Changing a nanobody against Imm1

The target is the immunity protein Imm1 from Lentzea, possibly just one domain of it.

Target sequence: MSELAREFLMYVHTRANDRSAKRECWSYTRGEVTLTLGLGPGVGFALWTDGGSEWITSGGTNEDPVTYETDEETTEDFPAGCEHPIEVIIGVLERFVEHEDRSSDVRWASFRAASTRE

Starting nanobody, numbered sequentially along the chain: QVQLVESGGGLVQAGGSLRLSCAASGFTLSVWRMEWYRQAPGKEREGVASIARFGHGTRYADSVKGRFTISRDNAKNTVYLQMNSLKPEDTAVYYCNVKNGGSFGGPEDYWGQGTQVTVSA

In silico complex, binder last:
Amino acid sequence: MSELAREFLMYVHTRANDRSAKRECWSYTRGEVTLTLGLGPGVGFALWTDGGSEWITSGGTNEDPVTYETDEETTEDFPAGCEHPIEVIIGVLERFVEHEDRSSDVRWASFRAASTRE
Amino acid sequence: QVQLVESGGGLVQAGGSLRLSCAASGFTLSVWRMEWYRQAPGKEREGVASIARFGHGTRYADSVKGRFTISRDNAKNTVYLQMNSLKPEDTAVYYCNVKNGGSFGGPEDYWGQGTQVTVSA
């Protein structure tokens, strides 16, 4: 496991222990795949992006769309059902950093980032 | 390996329009904040337009608001700058830039070679 992967894992564990955590996003890239984690108070989601395909965790606990800060002063709504207990999301990250695999221990649905048109 | 290739520049009369393209390779463009900058001779490089990760959030320099539009086509891994109502003061080399945003293992800040835009009176 690379030093960068270890550093990110430690950061995520720190955020997982923060019961007052604000919902924010952090990304980890390995090769052409980026895993984006939404990290909130005891919950989170994972978004898998490869070659223009985007997949988000599904079958989770939020009944309504949820808002995360994705960039400086910028928020985005993520689908109902995307959030899982933070421990599940940590497992998704661990699978990715160890094996470059999208975890089969959680359900995924197609996610389409909005395209901006003129 | 990360690359950004700007195109679409050229010579245009004041009041005209151009559409710049920035094709990205080596990373998925939609994950990262993408920005357009420009640099006129003898001036510092300045920010022109910005588009947020994943979403529709856009920001513009005051000097181009209402005239320029940044957009993204995820299927083509490309960001655009539509420039309307061009003025001679818009003359510059235009660059696109990817911002890491504090992520782990993403693209380092990278600048393309730029594309020249020249607006004649």

All structures and effects on binding here are computed, not measured.

Step 1. In the binder's CDR2, F54 rests on target T36, L47 and T70, while G102 in CDR3 grazes target W26. After F54->M and G102->K, how well does this binder bind?

Prediction: Probably better than before, and both changes enter the baseline. M54 keeps the old contacts and adds target C25. K102 forms salt bridges with target E24 and E69, lies against W26 and D71, and pairs backbones with S27. A positive charge plausibly suits this acidic patch, though M54 may share the credit.

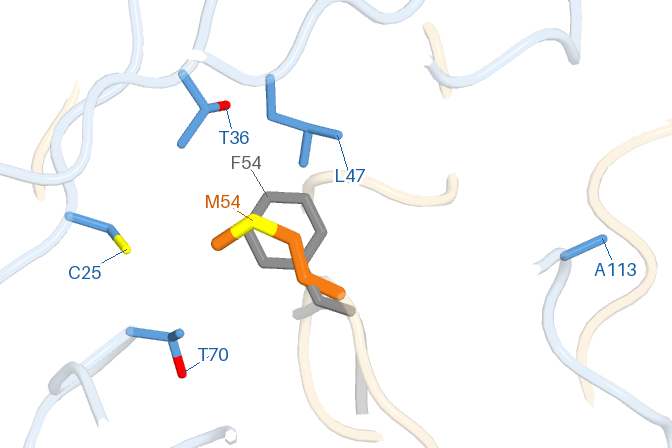
F54->M beside target C25, T36, L47 and T70, with the old side chain gray, the new one orange and target residues blue. Throughout, dashed lines are the polar contacts of just the one model drawn; the description keeps to bonds found in a majority of the models.

Step 2. Binder S30 in CDR1 hydrogen-bonds to target E54, and K102 holds the acidic patch. In CDR3, F104 sits against target L4, E7, F8, Y11 and W26, and G105 skims L4 and T29. Where does the variant with S30->H, K102->Y, F104->V and G105->D stand relative to the baseline?

Prediction: Far behind, with no reliable placement on the target. Losing both the lysine's charge and the phenylalanine's ring is a likely cause.

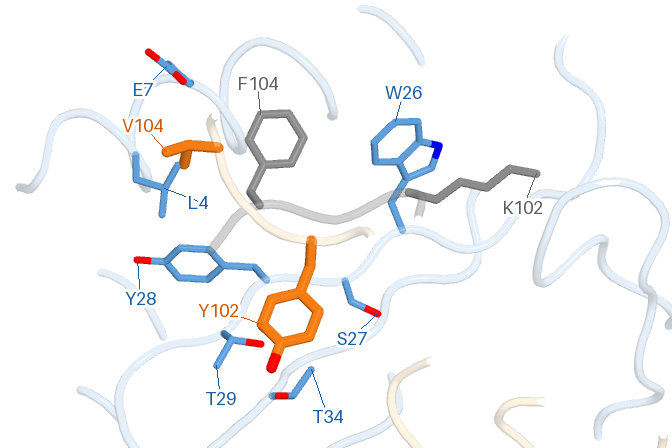
K102->Y and F104->V overlaid on the earlier pose, near target L4, E7, W26 and S27.

Step 3. Besides its side-chain contacts, binder F104 pairs backbones with target S27 and T29, and nearby G106 brushes T29. Is the variant with F104->R and G106->Q going to bind worse?

Prediction: Yes, much worse, and its position is uncertain. Arginine probably fits poorly among the largely hydrophobic groups around F104.

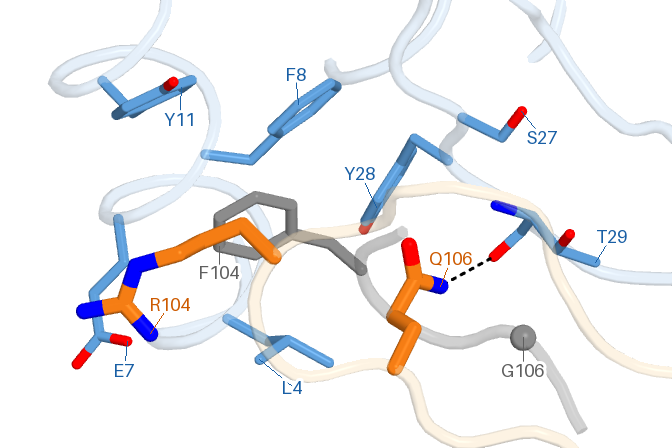
F104->R and G106->Q near target L4, F8, Y11 and T29.

Step 4. Binder R53 in CDR2 hydrogen-bonds to target S27 and leans on T70 and D71, while G55 grazes target E76. S30 and F104 sit as before. Do S30->T, R53->G, G55->L and F104->W make this a weaker binder?

Prediction: Yes, far weaker, with no dependable pose. Tryptophan may be too large for the F104 site, but removing the arginine could matter too.

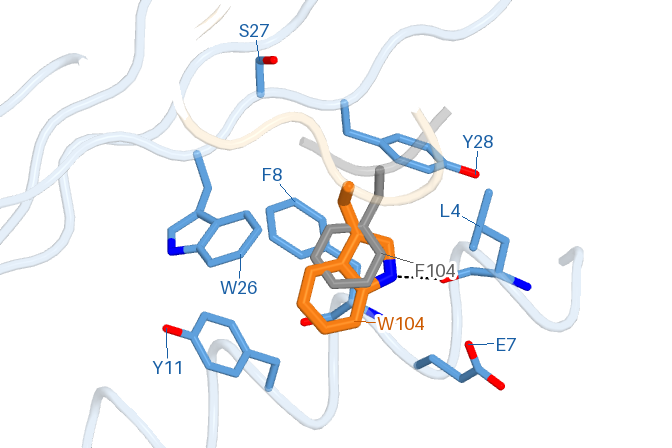
F104->W among target L4, F8, Y11 and W26.

Step 5. Binder R53 and K102 both touch target D71, and K102 also pairs with E24 and E69. After R53->N and K102->W, how well does this binder bind?

Prediction: Probably far less well, and no convincing complex emerges. Taking positive charges away from an acidic surface may explain it.

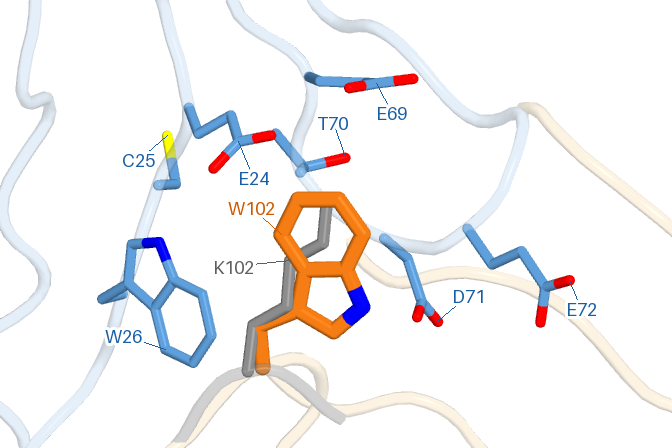
K102->W near target E24, W26, E69 and D71.

Step 6. Binder S30 hydrogen-bonds to target E54, and R53 to target S27. Where do S30->K and R53->H leave the design relative to the baseline?

Prediction: About level, so neither is kept. The binder shifts: K30 forms a salt bridge with target E54 and touches L47, while H53 meets F111 and A113 and bonds to E76 through its backbone. These gains may offset lost CDR1 contacts with target T49 and S27. Neither original residue appears indispensable.

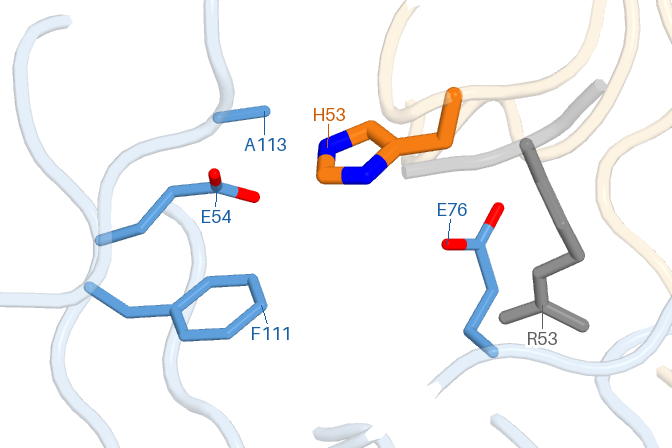
R53->H near target E76, F111 and A113, with the old binder overlaid on the new pose.

Step 7. Binder A52 and G55 in CDR2 lightly touch target E76, while R53 and K102 flank D71. Is the variant with A52->S, R53->K, G55->S and K102->L going to bind worse?

Prediction: Yes, much worse, without a trustworthy pose. Position 53 stays positive, so suspicion falls on L102, which cannot form salt bridges.

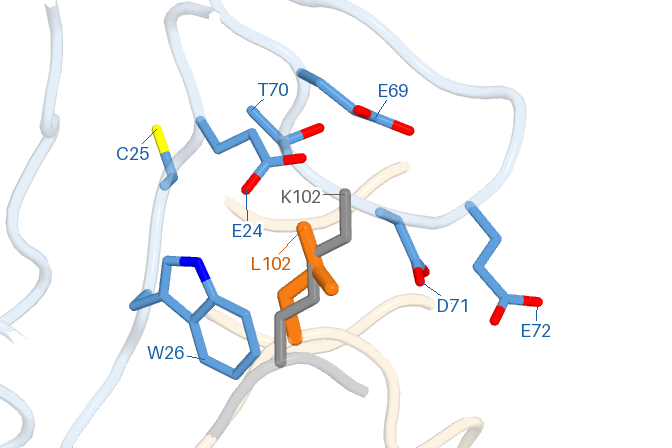
K102->L near target E24, W26, E69 and D71.

Step 8. Binder A52 skims target T74 and E76. In CDR3, S103 rests on target S27, while G101 and E108 have no lasting contact. Do A52->T, G101->H, S103->D and E108->K make this a weaker binder?

Prediction: No, a stronger one, and all four join the baseline. H101 touches target E72 and bonds to D71 through its backbone. T52 and D103 make only slight contact, and K108 nothing steady. The pose moves, trading some CDR1 contacts for others, including a hydrogen bond from binder S30 to target T49. H101's new grip may help, but no change is tested alone.

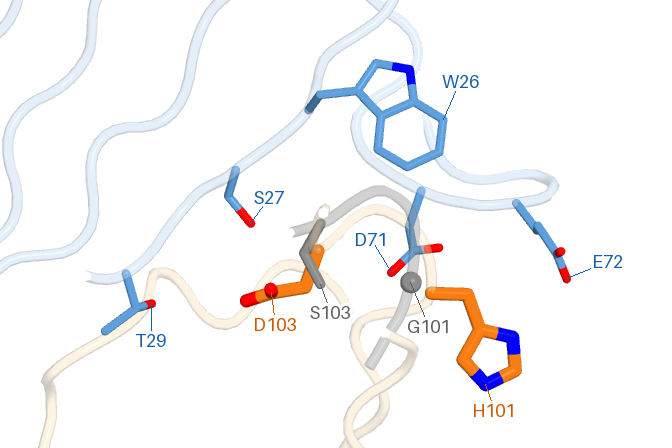
S103->D and G101->H near target S27, T29, D71 and E72.

Step 9. In CDR1, binder L29 grazes target T34 and T49, and S30 now hydrogen-bonds to T49 and E54. After L29->E and S30->D, how well does this binder bind?

Prediction: Probably far less well, with no credible placement. D30 would bring negative charge close to target E54, so repulsion is a reasonable guess.

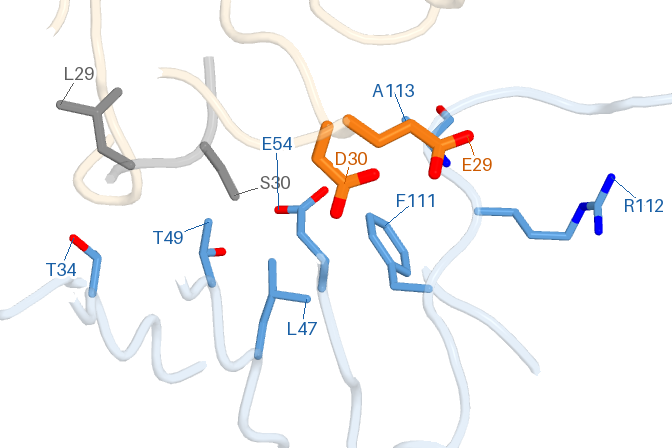
S30->D and L29->E overlaid on the earlier pose, near target T34, T49 and E54.

Step 10. Binder L29 is only loosely in touch with target T34 and T49, as G105 is with L4. Where does the variant with L29->E and G105->R stand relative to the baseline?

Prediction: Roughly level, and the baseline stays. E29 settles on target T34 and R105 on L4, Y28 and T29, but contacts with T49, E76 and F111 are lost elsewhere. Since E29 is tolerated here, D30 looks the likelier problem in step 9.

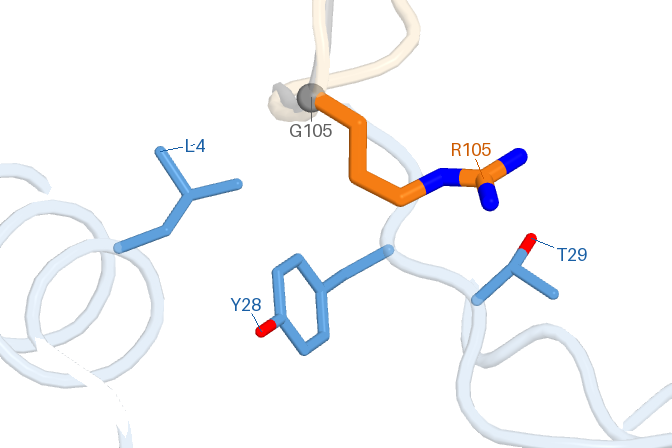
G105->R beside target L4, Y28 and T29.

Step 11. Binder R53 now makes a salt bridge with target E54 and touches F111 and A113. In CDR3, N100 hydrogen-bonds to target S27, D103 brushes it, and F104 occupies its hydrophobic site. Is the variant with R53->L, N100->H, D103->N and F104->Q going to bind worse?

Prediction: Yes, much worse, and it cannot be placed reliably. Polar glutamine is probably a poor substitute for the ring, and the lost salt bridge may add to the cost.

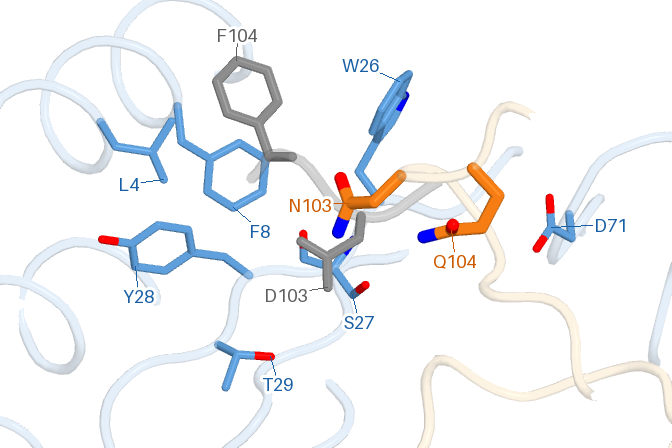
F104->Q and D103->N overlaid on the earlier pose, near target L4, F8, W26 and S27.

Step 12. Binder T52 skims target T74 and E76, and F104 contacts L4, E7, F8, Y11 and W26. Do T52->Y and F104->Y make this a weaker binder?

Prediction: Yes, far weaker. Y52 rests on target T74, and Y104 keeps most of the old contacts but loses W26. The binder shifts, giving up CDR1 bonds to target T34 and E54. Either the added hydroxyl at 104 or the bulk at 52 could be responsible.

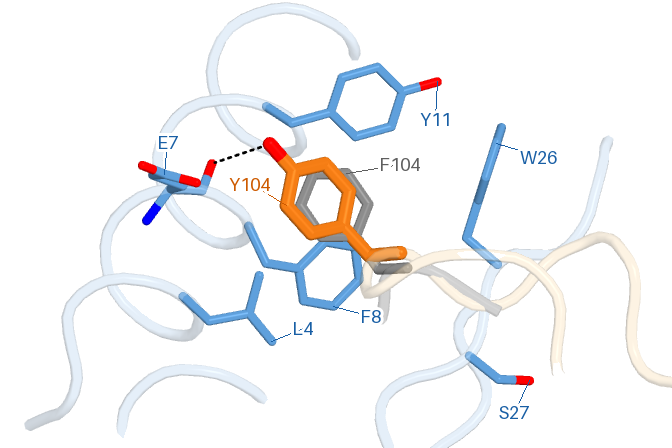
F104->Y among target L4, F8, Y11 and W26.

Step 13. Binder K102 pairs with target E24 and hydrogen-bonds to the C25 backbone; it and F104 both touch W26. After K102->I and F104->K, how well does this binder bind?

Prediction: Probably far less well, with no clear pose. A hydrophobic group at the acidic site and a charge at the hydrophobic one likely mismatch both.

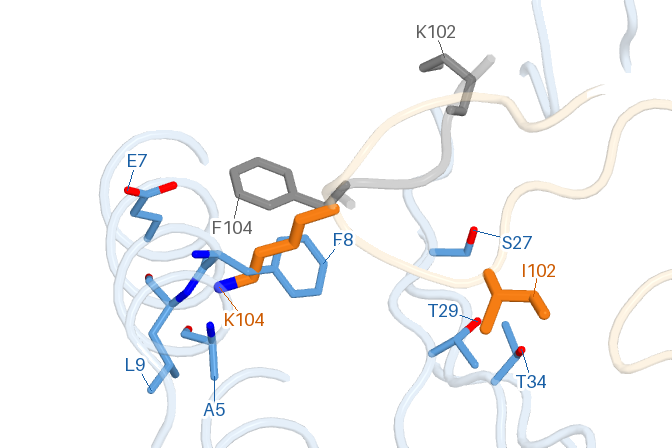
K102->I and F104->K overlaid on the earlier pose, near target E7, F8, S27 and T29.

Step 14. Binder L29 grazes target T34 and T49, while K102 reaches E24 and C25. Where do L29->F and K102->R leave the design relative to the baseline?

Prediction: Far behind. F29 finds no stable contact. R102 forms a salt bridge with target E69 but loses E24 and C25, and several CDR1 contacts disappear. Lysine's shape may matter as well as its charge, although F29 could be disturbing its own loop.

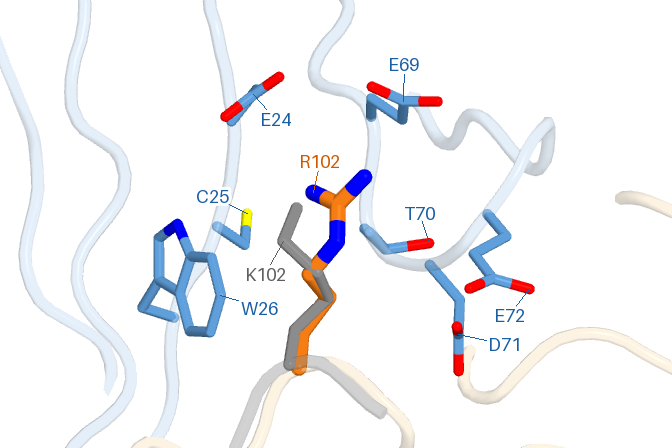
K102->R near target E24, C25, E69 and D71.

Step 15. Binder I51 and G55, both in CDR2, have no persistent contact with the target. Is the variant with I51->L and G55->H going to bind worse?

Prediction: No, better, and both enter the baseline. H55 hydrogen-bonds to target R112, while L51 still makes no steady contact. The pose shifts, and binder S30 loses its hydrogen bond to target E54 but gains a backbone bond to R112. Engaging this target loop probably helps, though L51 may act indirectly.

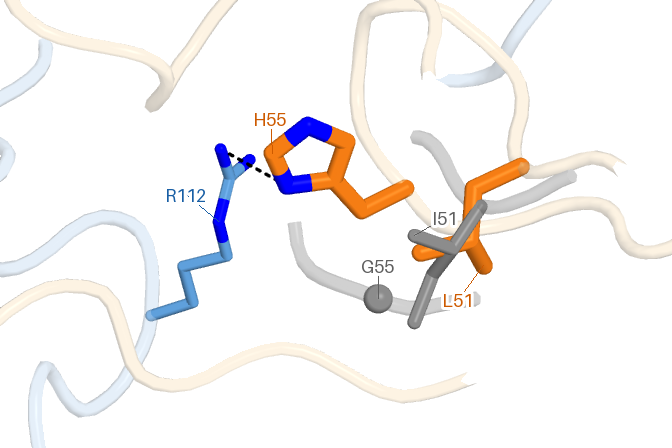
G55->H and I51->L with target R112, the old binder overlaid on the new pose.

Step 16. Binder S30 contacts target T49, E54 and R112. V31 lightly touches the strands around target T34 and L47, N100 brushes S27, and G105 skims L4. Do S30->G, V31->M, N100->K and G105->Y make this a weaker binder?

Prediction: Yes, far weaker, with no dependable pose. Three larger side chains may crowd the interface, but the earlier contacts do not single out a cause.

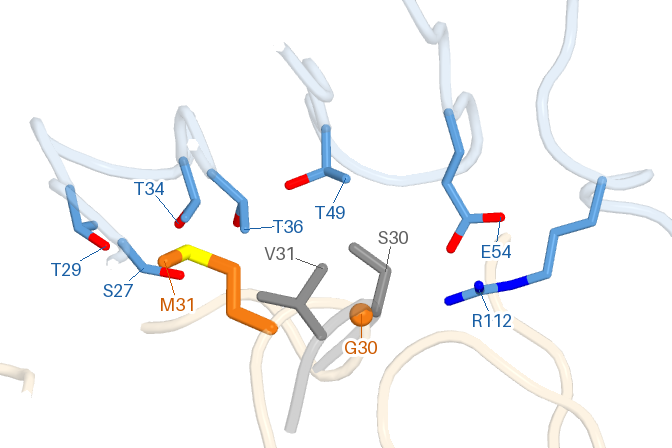
V31->M and S30->G overlaid on the earlier pose, near target T34, T49, E54 and R112.

Step 17. Binder T52 now hydrogen-bonds to target E76, and M54 lies on L47, T70, E76 and F78. K102 pairs with target E24, and D103 grazes W26, S27 and T29. After T52->A, M54->F, K102->G and D103->L, how well does this binder bind?

Prediction: Probably far less well. A52 loses its hydrogen bond, and G102 keeps only backbone pairing with target S27. F54 packs much as methionine did but loses backbone bonds to target E76 and R112, while L103 touches Y28. The lost polar contacts probably outweigh the added hydrophobic ones.

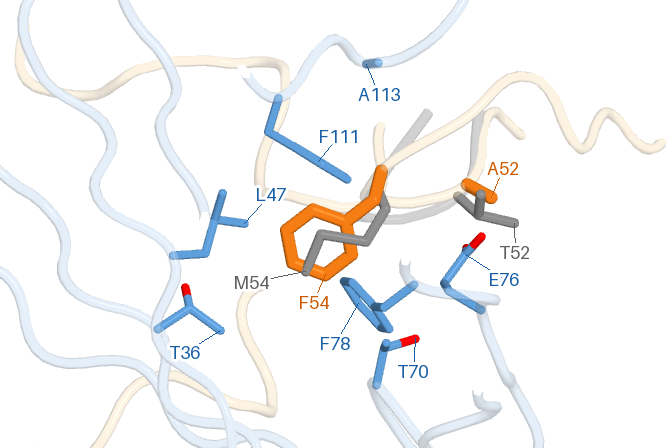
M54->F and T52->A near target L47, T70, E76 and F78.

The best design is the baseline from step 15, carrying I51->L, A52->T, F54->M, G55->H, G101->H, G102->K, S103->D and E108->K. It is predicted to bind far better than the start, with moderate confidence in the modelled interface.

Final sequence: QVQLVESGGGLVQAGGSLRLSCAASGFTLSVWRMEWYRQAPGKEREGVASLTRMHHGTRYADSVKGRFTISRDNAKNTVYLQMNSLKPEDTAVYYCNVKNHKDFGGPKDYWGQGTQVTVSA

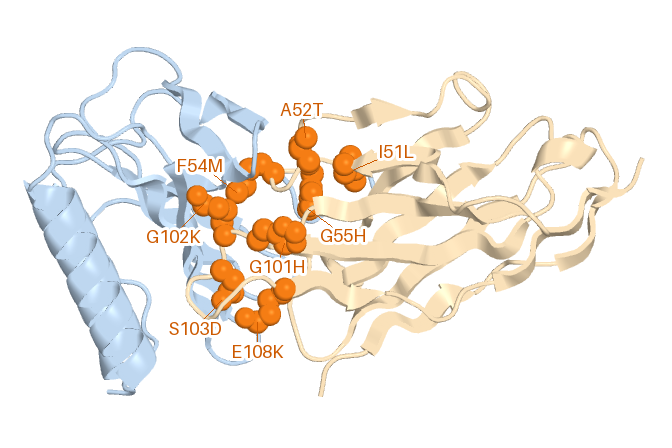
The whole final complex, with the target pale blue, the binder pale orange and side chains that differ from the start as orange spheres.

The predictions favor a CDR3 that pairs backbones with target S27, with lysine at binder 102 reaching target E24 and phenylalanine at 104 against L4, F8, Y11 and W26. Every replacement of either residue, even by arginine or tyrosine respectively, comes with much weaker predicted binding, though always alongside other changes.

In CDR2, they favor a small hydrogen-bonding side chain at 52 for target E76, methionine at 54 over L47, T70 and F78, and histidine at 55 for R112. Binder R33 and R53 offer positive charge near target D71, and S30 offers a hydroxyl to T49, although lysine at 30 together with histidine at 53 appears tolerated. They argue against an acid at binder 30 beside target E54, an uncharged residue at 102, and polar, charged or differently sized replacements for the ring at 104.